# Swapping side chains in a minibinder against a YraN family protein

A tryptophan sits on a helix of the YraN family protein from Brevundimonas, among leucines, a methionine and an alanine, with strands and loops nearby. That surface was the target for an 81-residue minibinder. Every structure and effect described here came from computational prediction, so real binding may differ.

Target sequence: MRCPPDHLPEPRAAQRAARSRKGLNARKQGHQGEWLAALYLMAKGYQILGFRLKTPQAEIDLLARKGSILAVVEVKRRQSPELALMALSSDQQERLLNAGNRIVRTRPSLQKLEPRLDLIALSPGRLPRHLKGLTTTQGTAF

Starting binder: MKIFKKFSPEFRRALMRIIEKFAKKAKKADEEEEEEAVEEFVAAFLALMEANEEEFEDFDDEDFKEFPQDFQELLAAARRR

Predicted structure:
Amino acid sequence: MRCPPDHLPEPRAAQRAARSRKGLNARKQGHQGEWLAALYLMAKGYQILGFRLKTPQAEIDLLARKGSILAVVEVKRRQSPELALMALSSDQQERLLNAGNRIVRTRPSLQKLEPRLDLIALSPGRLPRHLKGLTTTQGTAF
Amino acid sequence: MKIFKKFSPEFRRALMRIIEKFAKKAKKADEEEEEEAVEEFVAAFLALMEANEEEFEDFDDEDFKEFPQDFQELLAAARRR
Repeated sequence: MRCPPDHLPEPRAAQRAARSRKGLNARKQGHQGEWLAALYLMAKGYQILGFRLKTPQAEIDLLARKGSILAVVEVKRRQSPELALMALSSDQQERLLNAGNRIVRTRPSLQKLEPRLDLIALSPGRLPRHLKGLTTTQGTAF
Repeated sequence: MKIFKKFSPEFRRALMRIIEKFAKKAKKADEEEEEEAVEEFVAAFLALMEANEEEFEDFDDEDFKEFPQDFQELLAAARRR
């Protein structure tokens, strides 16, 4: 929804603003969502360790730590948190956990941390929902 | 700091106001109050971004990756006050 701004742009600027809004929506919604998820985690006391990390097992949206937990975080944008959870397949959950396990095995500074798979669900008109410790997967939650 | 300097003065002031409000509220908070402060902070930041899409028009992928570090520094500074 577009609200009138405090200042009215010039006619050409108004046309550019409309196109920019369309372009922003079509652009890198992943970047905006991942930023919001990272800010949310930092406000909750997490330290962000990595962003869009490529591993042989999976691409990790966010890697963060808090206390003894290494959070492997997937960010999903859906109409509801339930739909976001449904969009995260058990195969993807397993690959993400495997990536987290490998990180703790191969990085000495992280070896004492316990990997945990988390989901941050971003839904229109709602605050982020942080679902901690998704259960792996082979026979859970259908 | 690099990312913060790319923002207009008006956007920077609005962002700092949101961060300072969060830091003040979180400083005194128990766990439930801290979660409420986090939610308020996130909602305010989202609204600010949506109202100021032009501030991000020239951001590339590296700018987006550097923002979390700049933000962590701003938050730490606000909490020390």

The binder initially met the target mainly through its third and fourth helices. Each mutant was made from, and compared with, the template, meaning the best design up to that point.

## Q69M

Q69M, in the fourth helix, was predicted to stabilize binding. The binder's Gln69 had no steady partner, whereas methionine lay against Ile48 on a target strand. A flexible, nonpolar side chain probably suited that hydrophobic neighbor, although contacts elsewhere changed too, with binder Asp61 gaining a salt bridge to target Arg27. This mutant became the template.

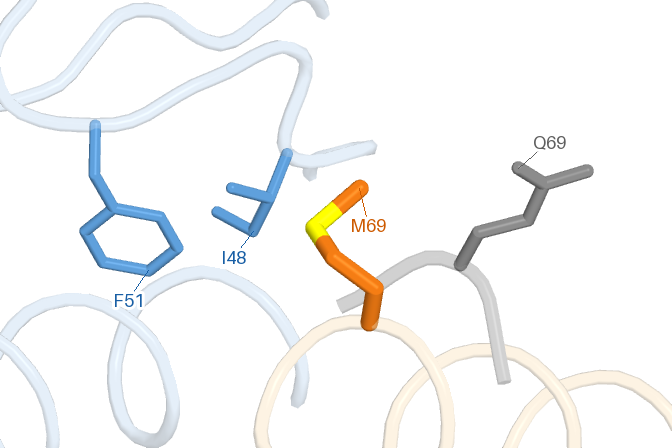
Q69M near target Ile48 and Phe51, with the old side chain gray, the new one orange and target residues blue. Dashes in these pictures mark polar contacts in a single prediction; the text goes by what most predictions agree on, which may be fewer bonds.

## Q72M

With Q72M in the same helix, predicted affinity fell sharply. Binder Gln72 had touched the target's Met42, Gln47 and Ile48 and hydrogen-bonded to the Ile48 backbone. Methionine kept only Met42, and binder Arg79 lost its hydrogen bond to that residue's backbone. The glutamine amide appeared to be an anchor that methionine could not replace, and Gln72 stayed.

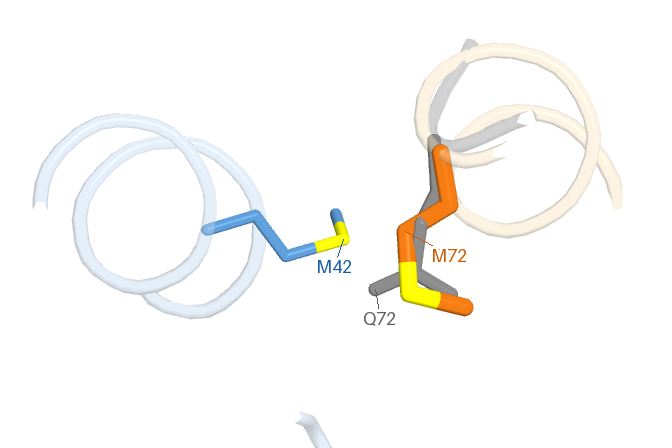
Q72M beside target Met42, with the old binder overlaid on the new pose.

## E50D

The binder with E50D, in the third helix, was expected to bind about as avidly as the template. Aspartate formed a salt bridge with target Lys28, where glutamate had no regular contact. However, binder Asp61 lost its bridge to Arg27 and binder Phe64 left Lys28, perhaps cancelling the gain. The swap was dropped.

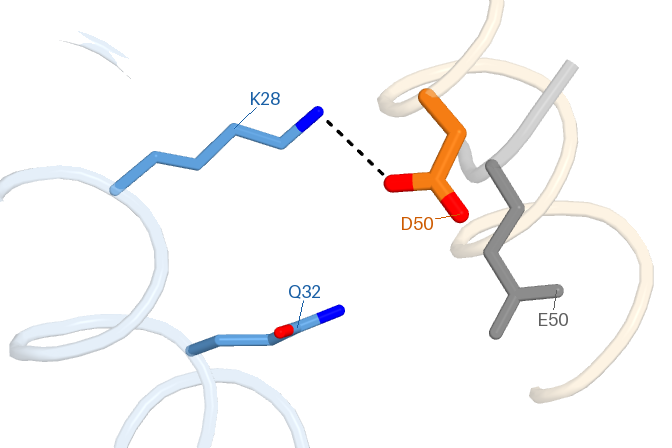
E50D with target Lys28 and Gln32.

## F41W

F41W, in the third helix, was modelled as strongly destabilizing for binding and was discarded. Like phenylalanine, tryptophan rested on target Leu39 and Ala43, but the pose shifted. The binder's Ile3, Phe7 and Leu15 came against target Trp35, while its Phe64 lost a backbone hydrogen bond to that residue. The larger ring probably could not fit without displacing the binder.

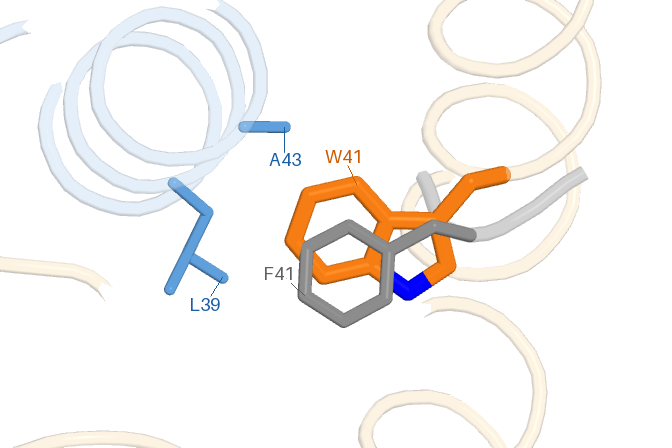
F41W with target Leu39 and Ala43.

## V38I and F71V

When V38I entered the third helix and F71V the fourth, predicted affinity rose. Binder Ile38 kept valine's contacts with target Tyr40 and Ala43 and also reached Lys44. Binder Phe71 had leaned on target Leu39, whereas Val71 only grazed Leu39 and Met42. Extra reach or reduced crowding might have helped, but neither swap was tested alone. Both joined the template.

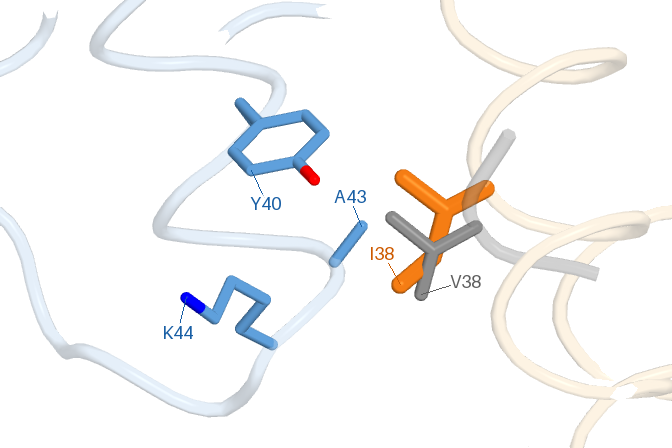
V38I with target Tyr40, Ala43 and Lys44.

## L46F

The L46F mutant was predicted to hold the target about as tightly as the template. Leu46, in the binder's third helix, had only brushed target Leu36, while phenylalanine settled on both Leu36 and Leu39. Binder Val42 lost Leu39, suggesting that one contact had replaced another. Leucine was retained.

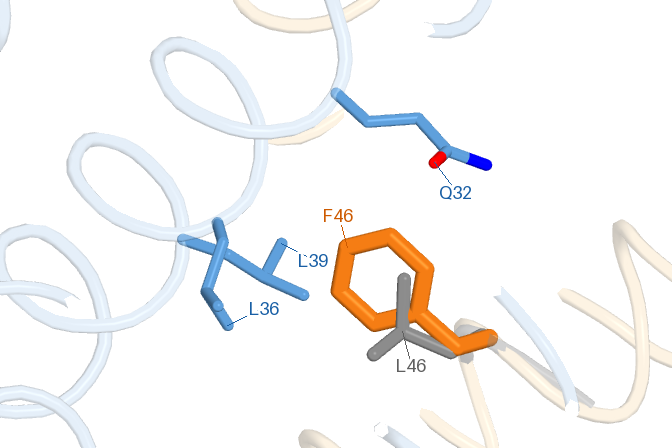
L46F with target Gln32, Leu36 and Leu39, the old binder overlaid on the new pose.

## E53Y and K65L

The computed verdict on E53Y, in a loop, together with K65L, in the fourth helix, was neutral. Binder Glu53 had formed a salt bridge with target Lys28, whereas tyrosine merely skimmed Arg21 and Leu24. Binder Leu65 lay on target Phe51, as lysine had. The separate effects were unknown, and neither swap was kept.

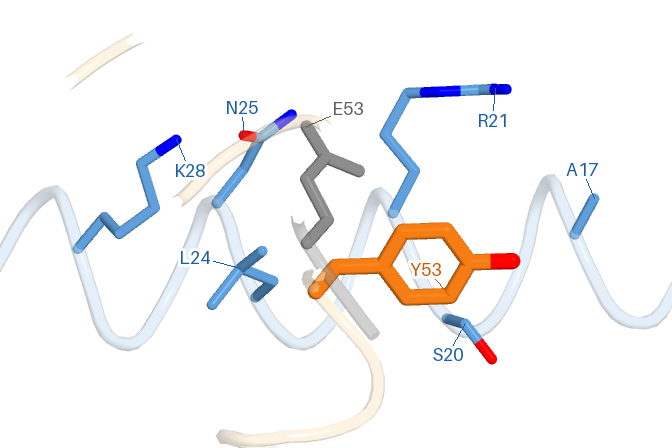
E53Y with target Arg21, Leu24, Lys28 and nearby residues.

## E39D

Putting E39D into the third helix left predicted affinity about level. Both acids rested against Leu127 in a target loop, so side-chain length seemed to matter little there. Binder Asp61 regained its bridge to target Arg27, and binder Val42 lost target Leu39. The template stood.

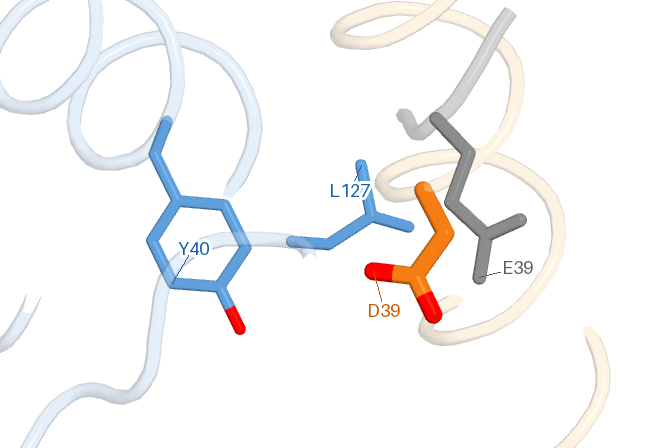
E39D with target Tyr40 and Leu127.

## D61E

With D61E in the fourth helix, the binder was expected to roughly match the template in avidity. Aspartate had sat against target His31, while the longer glutamate made only glancing contact with His31 and Arg52. The extra carbon found no firm partner, and Asp61 remained.

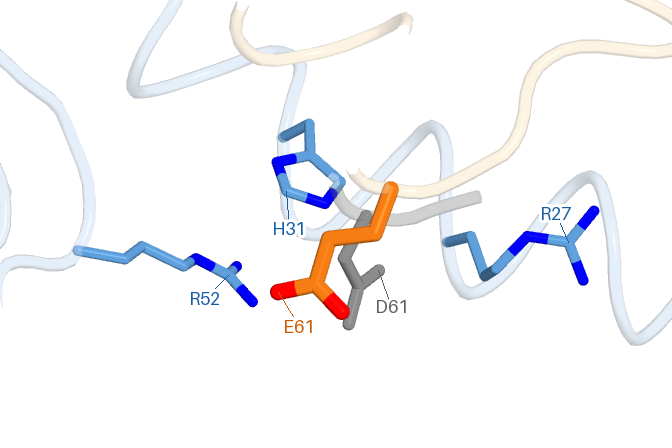
D61E with target Arg27, His31 and Arg52.

## P68F

P68F, in the fourth helix, was computed to strengthen binding. Proline had touched target Trp35 and Phe51, whereas phenylalanine lay on Trp35 and Leu39. The pose shifted: binder Met69 moved from target Ile48 to Phe51, and binder Phe64 lost its backbone hydrogen bond to Trp35. The aromatic ring plausibly covered this hydrophobic patch well enough to offset such losses. The swap was carried forward.

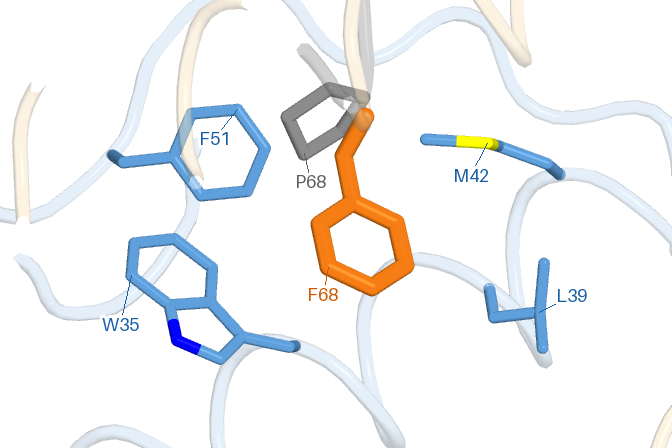
P68F with target Trp35, Leu39, Met42 and Phe51.

## D61E with Phe68 in place

When D61E went into this template, predicted affinity held. Binder Asp61 had touched and hydrogen-bonded to target His31. Glutamate contacted His31 and Trp35 but lacked the hydrogen bond, apparently an even exchange. Aspartate was again retained.

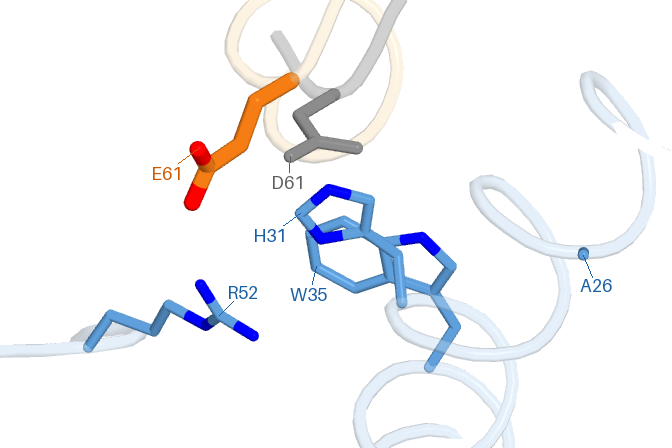
D61E with target Ala26, His31, Trp35 and Arg52.

## K65D

The binder with K65D, in the fourth helix, was expected to bind more avidly than the template. Lysine had lain against target Trp35 and Phe51. Aspartate kept Phe51, hydrogen-bonded to Trp35 and formed a salt bridge with Arg52, while binder Met69 regained target Ile48. An acid can pair with both the indole NH and the arginine, which probably explained the gain. The earlier leucine, tested alongside E53Y, could do neither. Asp65 entered the template.

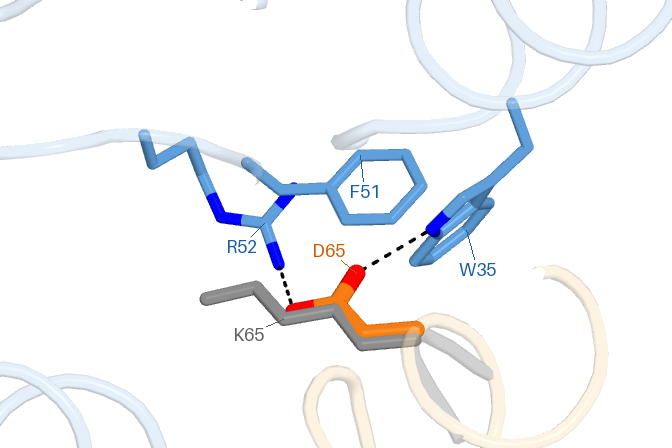
K65D with target Trp35, Phe51 and Arg52, the old binder overlaid on the new pose.

## E39N

E39N was modelled as neutral for binding. Asparagine touched target Leu127 as glutamate had, although the pose shifted and binder Val42 picked up target Tyr40. Along with E39D, this suggested that neither length nor charge was critical at this third-helix position. Glu39 stayed.

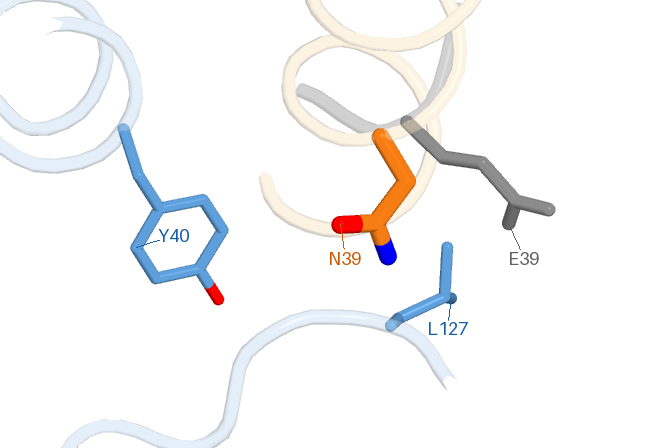
E39N with target Tyr40 and Leu127.

## E57K

Introducing E57K into a binder loop barely moved predicted affinity. Neither side chain engaged the target consistently, so the reversed charge presumably had little to act on, despite a shift in pose. The swap was left out.

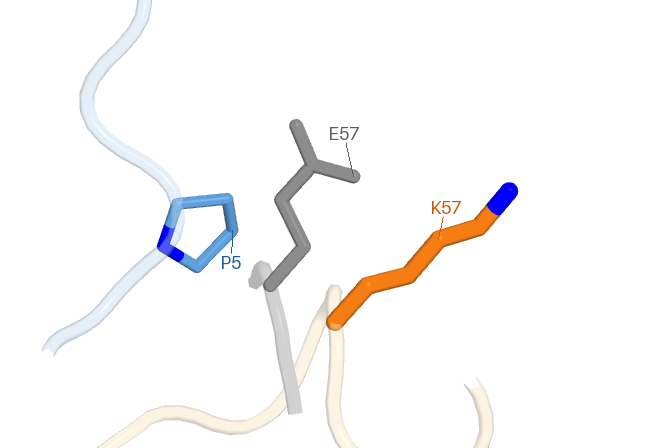
E57K with target Pro5.

## F45Q and Q72K

The mutant pairing F45Q in the third helix with Q72K in the fourth was predicted to bind far less avidly than the template. It yielded no reliable pose, so its contacts could not be read. Binder Phe45 had covered target Leu39, and binder Gln72 had supplied the hydrogen bond to the Ile48 backbone. Losing either could have been costly, and both swaps were rejected.

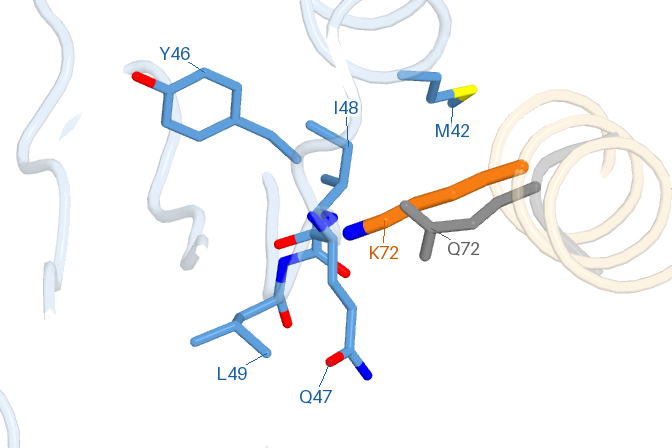
Q72K overlaid on the template's pose, with target Met42 and Tyr46 through Leu49.

## F41G

F41G was computed to destabilize binding. Glycine, with no side chain, gave up phenylalanine's hold on target Leu39 and Ala43. The pose shifted and binder Phe22 reached Leu39, but that apparently failed to compensate. Glycine also tends to weaken helices. Phe41 was kept.

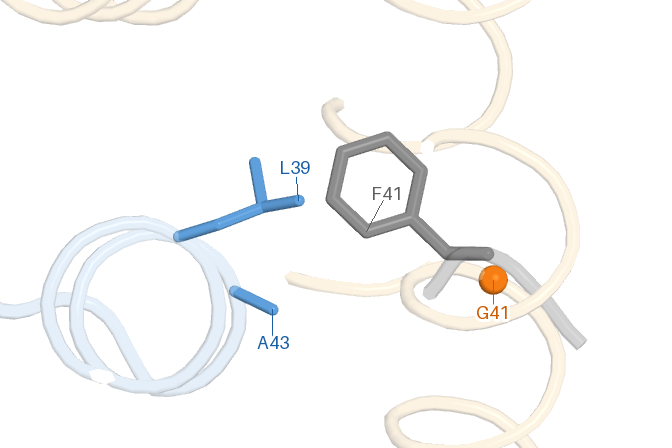
F41G with target Leu39 and Ala43.

## E35N

With E35N in the third helix, predicted affinity was essentially unchanged. Neither glutamate nor asparagine at binder position 35 had a steady target partner in this comparison, consistent with a peripheral role. The swap was not adopted.

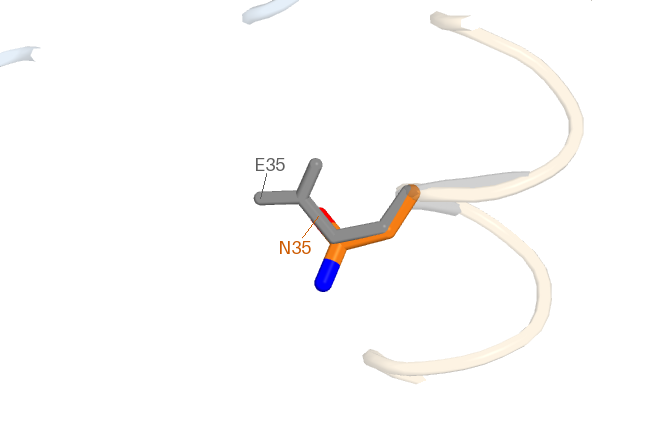
E35N with the old binder overlaid on the new pose and no target residue close enough to draw.

## F41I and V71M

The binder with F41I and V71M was expected to bind much more weakly than the template, and both were discarded. The pose shifted, binder Ile41 lost phenylalanine's contacts with target Leu39 and Ala43, and binder Met71 lost even valine's light touch on Leu39 and Met42. The loss could not be assigned to one swap, though it fitted a preference for phenylalanine's size and shape at position 41.

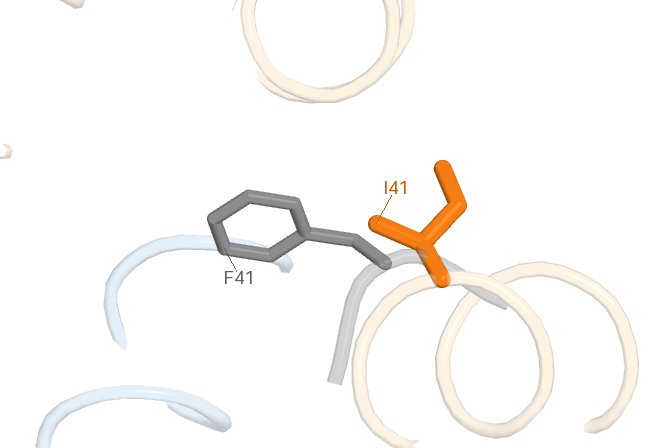
F41I with the old binder overlaid on the new pose and no target residue near enough to show.

## The resulting design

The best design was the K65D mutant, which also carried Q69M, V38I, F71V and P68F. Its predicted binding was far better than the starting binder's, and its interface was modelled with confidence.

Final binder: MKIFKKFSPEFRRALMRIIEKFAKKAKKADEEEEEEAIEEFVAAFLALMEANEEEFEDFDDEDFDEFFMDVQELLAAARRR

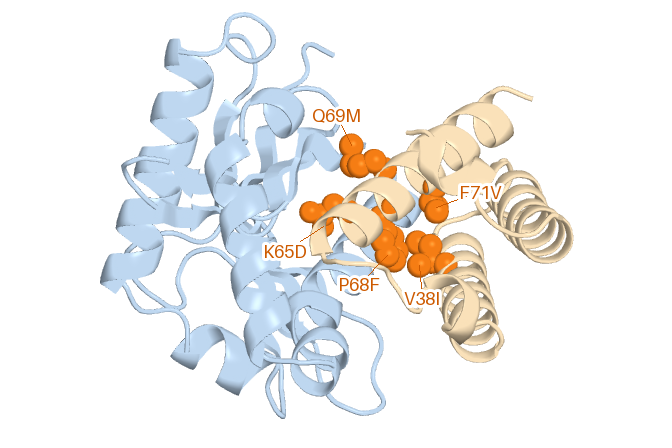
The final complex, with the target pale blue, the binder pale orange and side chains that differ from the start as orange spheres.

## What this target wants

The predictions favored hydrophobic cover for the target's helical face. Binder Phe41 and Phe45 lay over Leu39, Phe64 over Trp35, and Phe68 over both. Binder Met69 supplied a flexible, nonpolar contact with Ile48 and Phe51. Ile38, against the target's Tyr40, Ala43 and Lys44, was favored together with a small Val71.

Around that core, the predictions favored well-placed polar groups: binder Asp65 for the target's Trp35 and Arg52, and binder Gln72 for the Ile48 backbone. The binder's Asp61 and Arg79 added hydrogen bonds to His31 and to the backbone of Met42 and Ala43, respectively.

The modelling argued against replacing Phe41 with something larger or smaller, giving up the Gln72 amide, or combining F45Q with Q72K. Swaps tried singly at binder positions 35, 39, 46, 50, 57 and 61 made little predicted difference, even when they added a contact.